The target is a tail fiber assembly protein from Citrobacter.

Target sequence: DSTSAPADVVSVEKSVFEEFCVTPLDGKRRVAGDDGLPSWEEIPPPTAEEIKASAIAAAEQQKSQFLAEASEVTKGWQIDLLLGTISDEDKAKLIEWRTYIKELEGVDTSSAPKINWSEKPAV

Starting antibody Fv, with heavy chain (HC) and light chain (LC) each numbered sequentially: VH: EVKLLESGGGLVQPGGSQKLSCAASGFTFSDYWMSWVRQAPGKGLEWIGEIYPDDKTPNYTPSLKDKFIISRDNAKNTLYLQMSKVRSEDTALYYCARNEPFYPDYWGQGTTLTVSS VL: DIVMTQAAFSNPVTLGTSASISCRSSKSVPMLEYGYPFYWYLQKPGQSPQLLIYQGKYPASGVPDRFSSSGSGTDFTLRISRVEAEDVGVYYCAQLDGTTLTFGGGTKLEIK

This is the structural model for those sequences.
């Protein structure tokens, strides 16, 4: 990392700096020590509540990403529909994607990570 | 103290049906996902499926979906496994397990189903 | 369909030395916020399985610190330092993928 560490605030030996700048040790995290030098602290194991909340948040993010993708895929067809220029083929695709969107909107993320995501239609 | 006690095993003829039960105590049953796992004699563990706390649609190992029905009765603190058209390969020790949060963290002692002619 | 592959037997070990048990998944296990949806279970002789490691790295309650798990992607390893006689049993890996939990075939720990 060529970004300036705040070493000009705290004097460090090169070997301490190099160790602290590498990938964190498994199960530990970087902290400031009592003397202002880098140190390591044991990361506590996650609780069941934290694991559950993390799964729900990840599912909500995934749902939002799928909906945004569907919005982008369908926006041209929606314009063509409004202008009355949509082909029969594209209208069928739009209907298929609207069904998919309604299925996504109905997903209960509180059941995460155990979610059966609907298959995306073909573009 | 968490306790899971499976019952309903025994001898069943091929083609028959059987319903296994798992009585739970020592925890708030209705807060937990529950699962069934089986182990054929001398073989490894095979996950059958699970059911949500709210008695929603269960999840199953896809190859076993048509053979098993998992259900629960939260008023009776009881998990069920209904099986149909049993065959000799269904002979196994059937474990009830509690999930915390999404994977088995406590297992019962199991109940043995033996399928023979 | 996910296949979790384990050797049926570990390399035999002397009491007090280290053992390793490997598990390979046919589908890469994703890294999540709190580790991997990957688990180790121990089934001692005549007993029900018990959870040993969750999220690919954390010991379950009451599990001694001589048990540890490492790995990523398709390859995970359970390490047991200072093997004791009570560690005898069959060790199963498992992966949660979507709604399905899949167990490996199990590895029996052998002591010389």
């Amino acid at each position: 990392d060529s970004t300036s560490a705040p070493a000009d605030v705290v004097s460090v030996e090169k070997s301490v700096f190099e160790e602290f700048c590498v990938t964190p040790l498994d199960g530990k995290r970087r902290v400031a020590g009592d003397d202002g030098l880098p140190s390591w602290e044991e990361i506590p194991p996650p609780t069941a509540e934290e694991i559950k909340a993390s799964a729900i948040a990840a599912a909500e993010q995934q749902k939002s990403q799928f909906l945004a993708e569907a919005s982008e895929v369908t926006k041209g067809w929606q314009i063509d529909l409004l202008l009355g220029t949509i082909s029969d083929e594209d209208k069928a695709k739009l209907i298929e994607w609207r069904t998919y969107i309604k299925e996504l909107e109905g997903v209960d993320t509180s059941s995460a990570p155990k979610i059966n995501w609907s298959e995306k239609p073909a573009v | 103290e968490v306790k899971l006690l499976e019952s309903g095993g025994g001898l069943v003829q091929p083609g028959g049906s059987q319903k296994l039960s798992c009585a739970a105590s020592g925890f708030t049953f209705s807060d937990y996902w529950m699962s069934w796992v089986r182990q054929a004699p001398g073989k490894g563990l095979e996950w059958i499926g699970e059911i949500y706390p709210d008695d929603k649609t269960p999840n199953y190992t896809p190859s076993l979906k048509d053979k098993f029905i998992i259900s629960r009765d939260n008023a009776k603190n009881t998990l069920y496994l209904q099986m149909s058209k049993v065959r000799s390969e269904d002979t196994a020790l059937y474990y009830c397990a509690r999930n915390e949060p999404f994977y088995p963290d406590y297992w019962g002692q199991g109940t043995t189903l033996t399928v023979s002619s | 369909d996910i296949v979790m592959t384990q050797a049926a037997f570990s390399n035999p070990v002397t009491l007090g030395t280290s053992a390793s048990i490997s598990c390979r998944s046919s589908k890469s296990v994703p890294m999540l916020e709190y580790g991997y949806p990957f688990y180790w279970y121990l089934q001692k002789p005549g007993q029900s399985p018990q959870l040993l490691i969750y999220q690919g790295k954390y010991p379950a309650s009451g599990v001694p610190d001589r048990f540890s798990s490492s790995g990523s992607g398709t390859d995970f390893t359970l390490r047991i330092s200072r093997v004791e006689a009570e560690d005898v049993g069959v060790y199963y890996c498992a992966q949660l993928d979507g709604t399905t939990l899949t167990f490996g075939g199990g590895t029996k720990l052998e002591i010389k």

All structures and binding effects here are computed predictions, not measurements.

## Mutant 1

LC Gln55 to Arg with LC Leu96 to Tyr probably gives a worse binder than the starting design. The substitutions add positive charge to CDR-L2 and an aromatic ring to CDR-L3. Neither design docks reliably, so contacts cannot explain the decline. The starting design remains the incumbent, the best design so far.

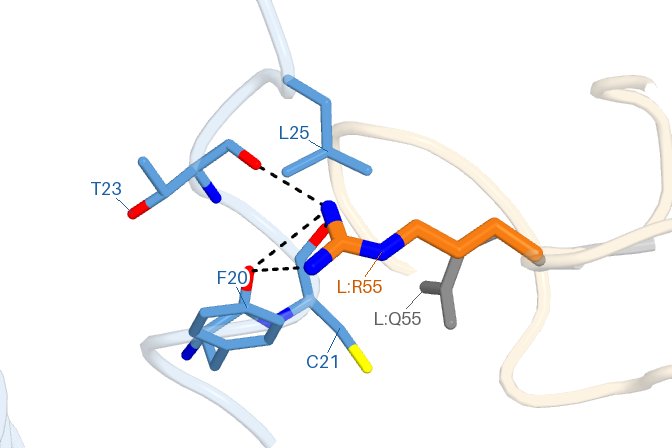
LC Gln55 to Arg near target Phe20, Cys21, Thr23 and Leu25, with the old binder overlaid on the new pose (old side chain gray, new orange, target blue). The close-ups each come from a single predicted structure, whose polar contacts are dashed; the description keeps to bonds found in a majority of the models.

## Mutant 2

With HC Glu100 to Asp, predicted affinity is roughly maintained. This CDR-H3 side chain shortens but keeps its charge. The binding position is still uncertain, and the incumbent stays.

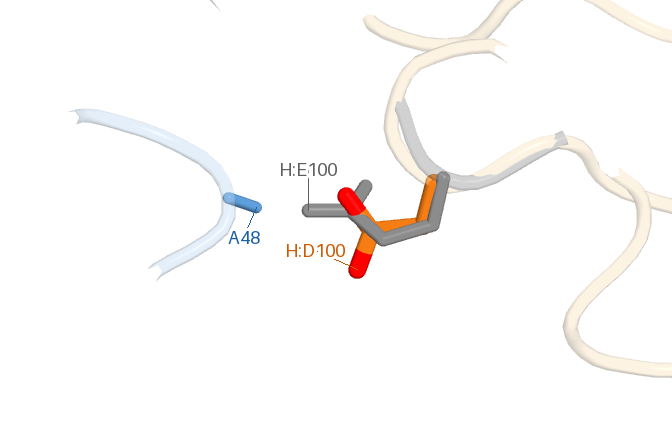
HC Glu100 to Asp, with target Ala48.

## Mutant 3

The outcome of HC Tyr103 to Trp with LC Met31 to Leu is little change in predicted binding. Both are conservative, putting a larger aromatic in CDR-H3 and a branched hydrophobe in CDR-L1. No dependable pose emerges, and neither is kept.

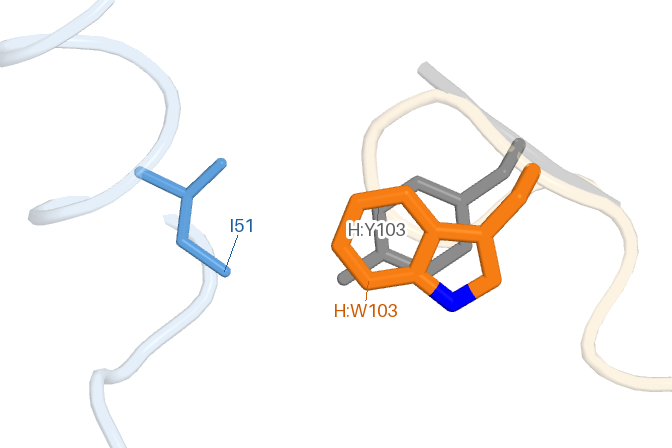
HC Tyr103 to Trp, with target Ile51.

## Mutant 4

HC Phe102 to Lys with LC Tyr34 to Phe is expected to make a worse binder. CDR-H3 trades a ring for a charge, and CDR-L1 loses a hydroxyl. Without a trustworthy complex the cause is unclear. Both are dropped.

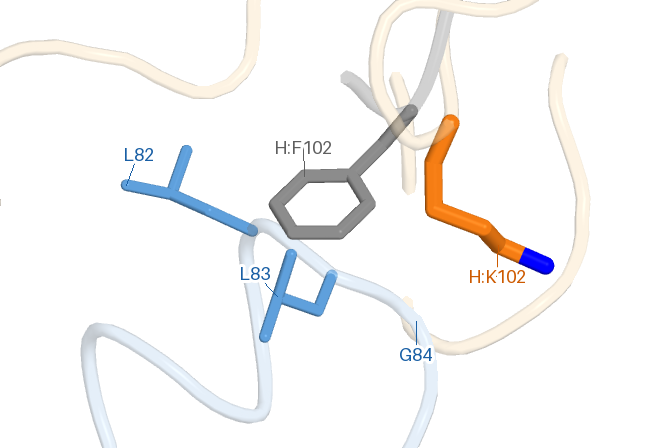
HC Phe102 to Lys near target Leu82, Leu83 and Gly84, with the old binder overlaid on the new pose.

## Mutant 5

With HC Trp33 to Asp, predicted affinity increases greatly. Where the Trp design has no settled pose, the new CDR-H1 Asp forms a salt bridge with Lys114, in a loop of the target. A small acid complements the lysine's charge as a bulky, neutral indole cannot, which plausibly anchors the antibody. This mutant becomes the incumbent.

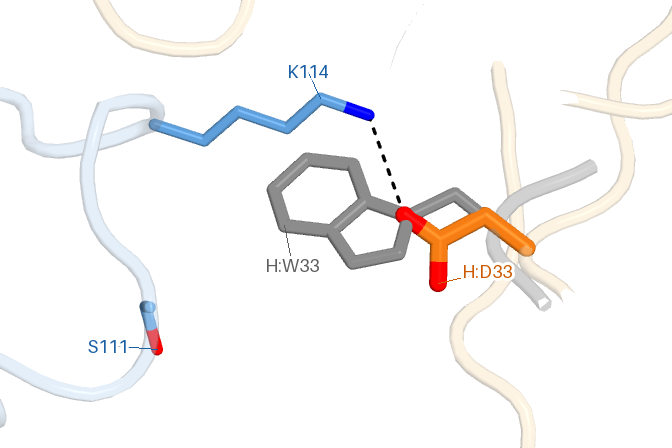
HC Trp33 to Asp, with target Ser111 and Lys114.

## Mutant 6

The modelled outcome of LC Glu33 to Lys is essentially no change in binding. In CDR-L1, the Glu rests against Ser54 of a target helix and hydrogen bonds to it. Lys keeps the packing but loses the bond, suggesting that neither the bond nor the negative charge is essential. The incumbent keeps Glu.

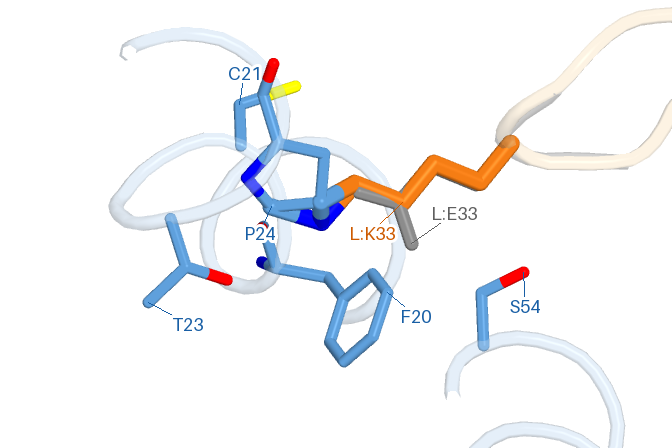
LC Glu33 to Lys, with target Phe20, Cys21, Thr23, Pro24 and Ser54 and the old binder overlaid on the new pose.

## Mutant 7

LC Tyr34 to His probably gives a worse binder. The CDR-L1 Tyr lies across target Pro46, Glu50, Ile51 and Ser54, whereas the smaller, more polar His reaches only Pro46 and Glu50. The hydrogen bond from LC Glu33 to target Ser54 also disappears.

CDR-H3 changes partners as well. HC Phe102 loses its packing and backbone hydrogen bond with target Lys114 and meets target Lys52 and Ala55, while HC Pro101 picks up that same Lys52. The Tyr ring seems to cover the helix and steady the neighboring loops, and it stays.

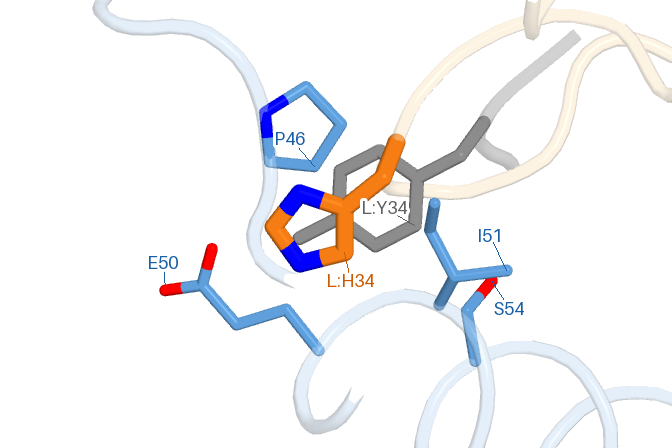
LC Tyr34 to His, with target Pro46, Glu50, Ile51 and Ser54.

## Mutant 8

With HC Asn99 to Glu and HC Phe102 to Tyr, both in CDR-H3, computed affinity increases. Asn only grazes target Lys114, but the longer, charged Glu forms a salt bridge with it. Tyr keeps Phe's packing against target Ile51, Pro113 and Lys114, without the backbone hydrogen bond to Lys114. HC Tyr52 gains contact with target Ser111.

The added salt bridge is an attractive explanation, though the pair's effects cannot be separated. Both substitutions enter the incumbent.

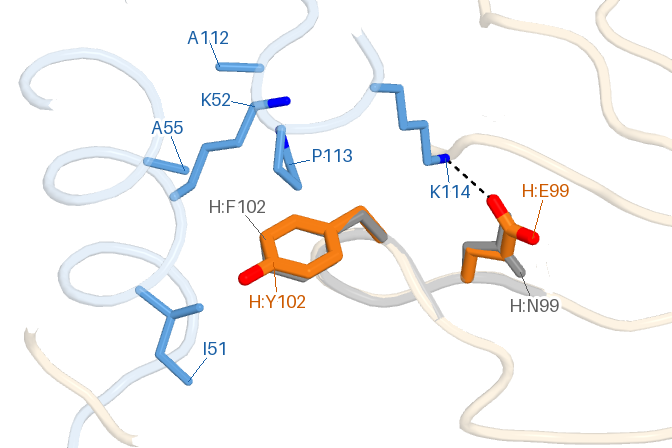
HC Phe102 to Tyr and HC Asn99 to Glu, with target Ile51, Lys52, Ala55, Ala112, Pro113 and Lys114 and the old binder overlaid on the new pose.

## Mutant 9

The outcome of HC Pro101 to Val with LC Lys57 to Asn is a large loss of predicted binding. The CDR-H3 Pro sits against target Ala48 and Ile51. Val keeps Ala48 and gains a backbone hydrogen bond to target Lys114, but leaves Ile51. In CDR-L2, the Lys forms a salt bridge with target Asp26, which the shorter, neutral Asn hardly reaches. HC Tyr52 also lets go of target Ser111.

Losing proline's rigidity and packing, the charge pair, or both could be responsible. Neither substitution is kept.

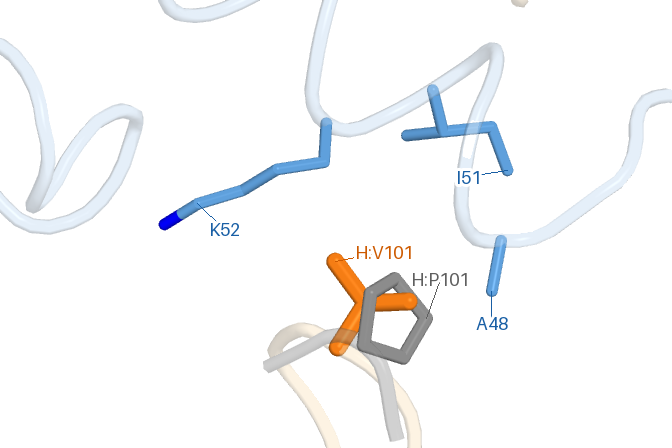
HC Pro101 to Val, with target Ala48, Ile51 and Lys52.

## Mutant 10

HC Tyr102 to Phe with LC Tyr58 to Val is expected to make a much worse binder. The restored Phe keeps Tyr's contacts and adds target Lys52, Ala55 and Ala112. In CDR-L2, however, Tyr58 lies against target Pro45 and Pro46, while Val only brushes Pro45. Val may be too short to cover these nonpolar rings, though the missing hydroxyl at HC 102 could also matter. The incumbent stays.

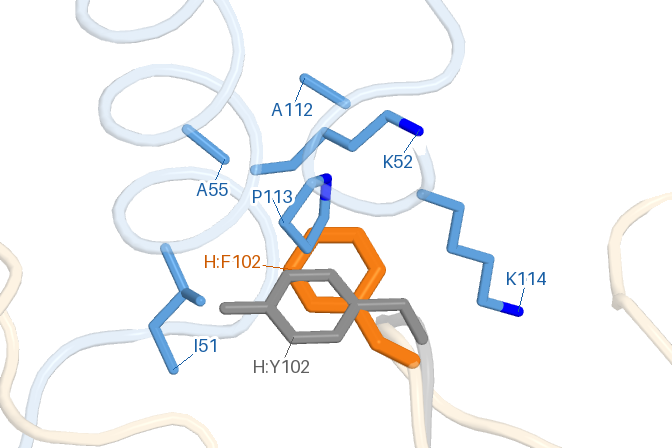
HC Tyr102 to Phe, with target Ile51, Lys52, Ala55, Ala112, Pro113 and Lys114.

## Mutant 11

With HC Glu99 to Trp, predicted affinity decreases sharply. Trp packs against target Lys114 but cannot replace the salt bridge. The pose moves, and HC Tyr102 gains contact with target Lys52. As at HC 33, an acid appears to suit Lys114 much better than a large aromatic. Glu is retained.

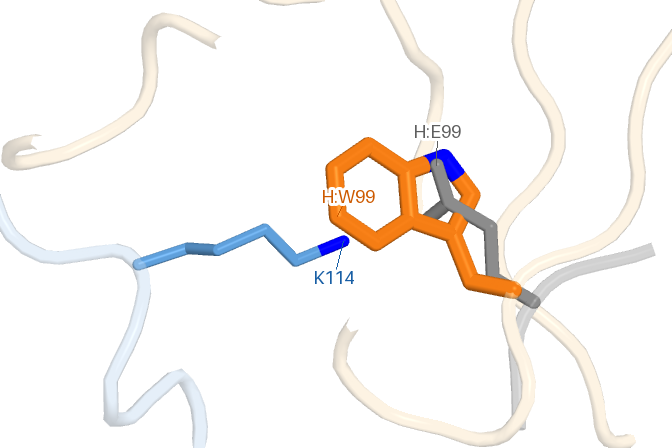
HC Glu99 to Trp, with target Lys114.

## Mutant 12

The outcome of LC Pro37 to Leu with LC Tyr58 to Leu is an improvement in predicted binding. The CDR-L1 Pro has no lasting target contact, whereas Leu reaches target Pro113. Leu58 gives up target Pro45 but holds Pro46, which Val at this position does not. LC Leu32 now meets target Ala55, and HC Tyr102 exchanges target Lys114 for Lys52.

Nonpolar packing on target prolines plausibly helps, although neither Leu can be credited alone. Both join the incumbent.

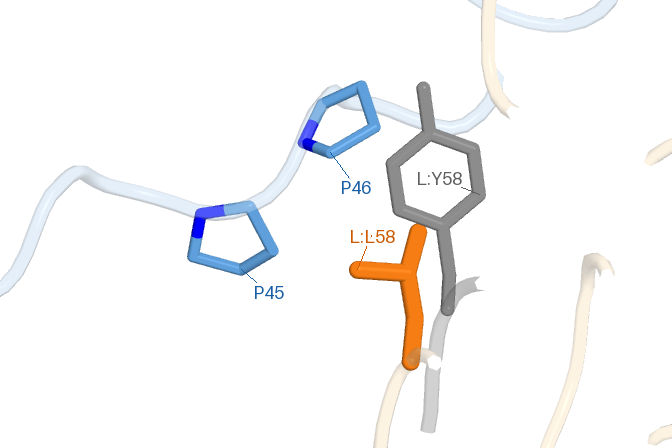
LC Tyr58 to Leu, with target Pro45 and Pro46.

## Mutant 13

LC Glu33 to Trp with LC Tyr36 to Asn probably gives a much worse binder. Trp loses Glu's hydrogen bond and packing with target Ser54, making only glancing contact with it and with target Leu37. Neither Tyr nor Asn at LC 36 touches the target consistently. The pose is displaced, and HC Tyr102 regains target Lys114.

Since Lys is tolerated at LC 33, the lost bond alone is an unlikely cause. Trp's bulk, or lost support within CDR-L1 from Tyr36, may matter more. Both are dropped.

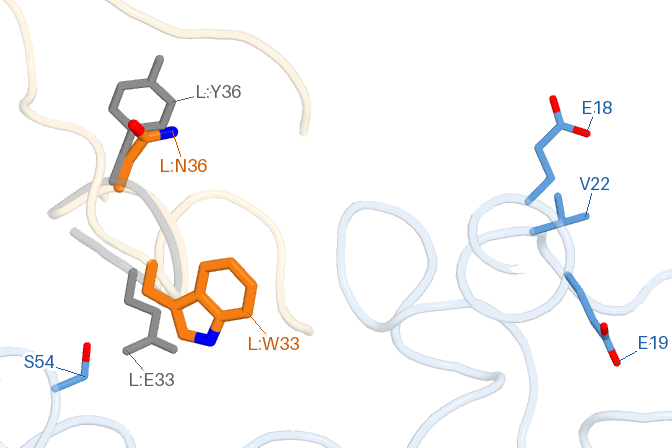
LC Glu33 to Trp and LC Tyr36 to Asn, with target Glu18, Glu19, Val22 and Ser54.

## Mutant 14

With LC Glu33 to Gln and LC Leu37 to Tyr, modelled affinity decreases steeply. Gln preserves the hydrogen bond and packing with target Ser54, and Tyr still rests on target Pro113, now joined by LC Leu96. The losses lie elsewhere: HC Tyr52 leaves target Lys114, HC Tyr102 leaves target Lys52, and LC Leu32 leaves target Ala55. The larger ring at LC 37 may push its neighbors out of place, but this pair cannot establish that. The incumbent stays.

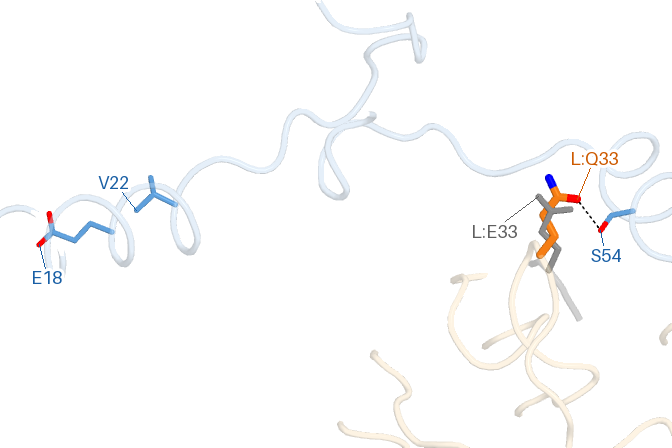
LC Glu33 to Gln, with target Glu18, Val22 and Ser54.

## Mutant 15

The outcome of LC Leu96 to Met with LC Thr99 to Asp, both in CDR-L3, is a loss of predicted binding. Leu only skims target Pro113 and Lys114, while Met packs against Lys114. Asp keeps Thr's contact with Lys114 and its hydrogen bonding to target Asn116, including the backbone bond, but no longer packs against Asn116. It makes no salt bridge, so it may bury a charge without compensation, though these small contact changes leave the cause uncertain. Neither is kept.

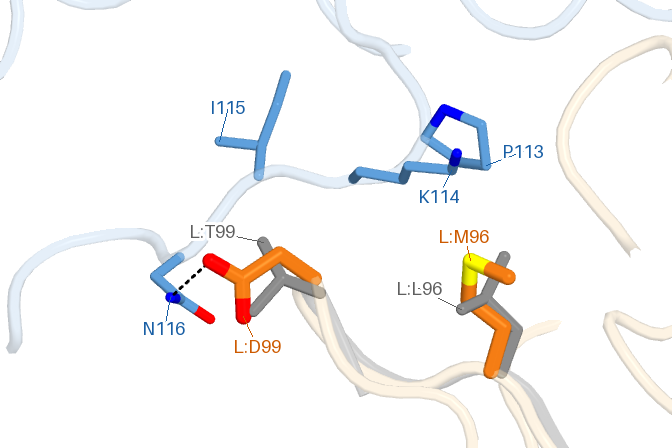
LC Thr99 to Asp and LC Leu96 to Met, with target Pro113, Lys114, Ile115 and Asn116.

## Overall best design

Mutant 12 is the best design, with a confidently modelled interface and far better predicted binding than the start. It carries HC Trp33 to Asp, Asn99 to Glu and Phe102 to Tyr, plus LC Pro37 to Leu and Tyr58 to Leu.

Final sequence: VH: EVKLLESGGGLVQPGGSQKLSCAASGFTFSDYDMSWVRQAPGKGLEWIGEIYPDDKTPNYTPSLKDKFIISRDNAKNTLYLQMSKVRSEDTALYYCAREEPYYPDYWGQGTTLTVSS VL: DIVMTQAAFSNPVTLGTSASISCRSSKSVPMLEYGYLFYWYLQKPGQSPQLLIYQGKLPASGVPDRFSSSGSGTDFTLRISRVEAEDVGVYYCAQLDGTTLTFGGGTKLEIK

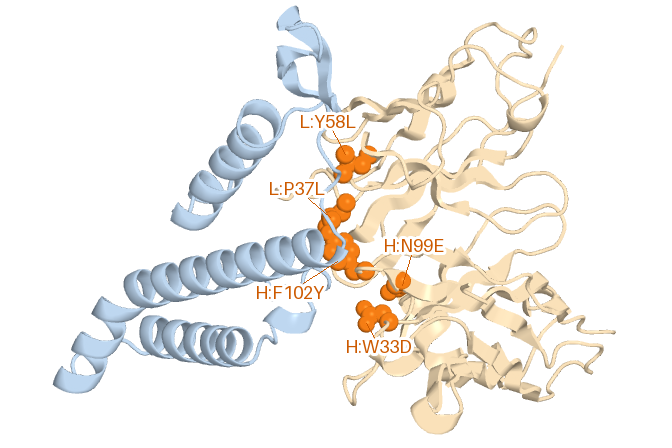
The whole final complex, with the target pale blue, the binder pale orange and side chains that differ from the start as orange spheres.

## What the predictions favor

Above all, the predictions favor acids around target Lys114, supplied by HC Asp33, Glu50 and Glu99. Along the same stretch of target, HC Lys56 pairs with Asp108, HC Tyr52 packs on Ser111 and Lys114, LC Leu37 covers Pro113, and the neutral, polar LC Thr99 hydrogen bonds to Asn116.

The target helix around Ile51 appears to want rings and nonpolar surface. LC Tyr34 spreads across it, HC Pro101 meets Ala48 and Ile51, and HC Tyr102 spans from Ile51 and Lys52 to Pro113. LC Tyr54 and Gln55 add contact with Ile51, LC Leu32 covers Ala55, and LC Leu58 reaches the nearby Pro46. LC 33, beside target Ser54, accepts either Glu or Lys.

The clearest things to avoid are Trp at HC 33 or 99 and His at LC 34. Val at HC 101 or LC 58, Trp at LC 33, Tyr at LC 37 and Asp at LC 99 are also suspect, but each is seen only alongside another substitution. An added contact does not by itself ensure better predicted binding, especially when the surrounding loops lose theirs.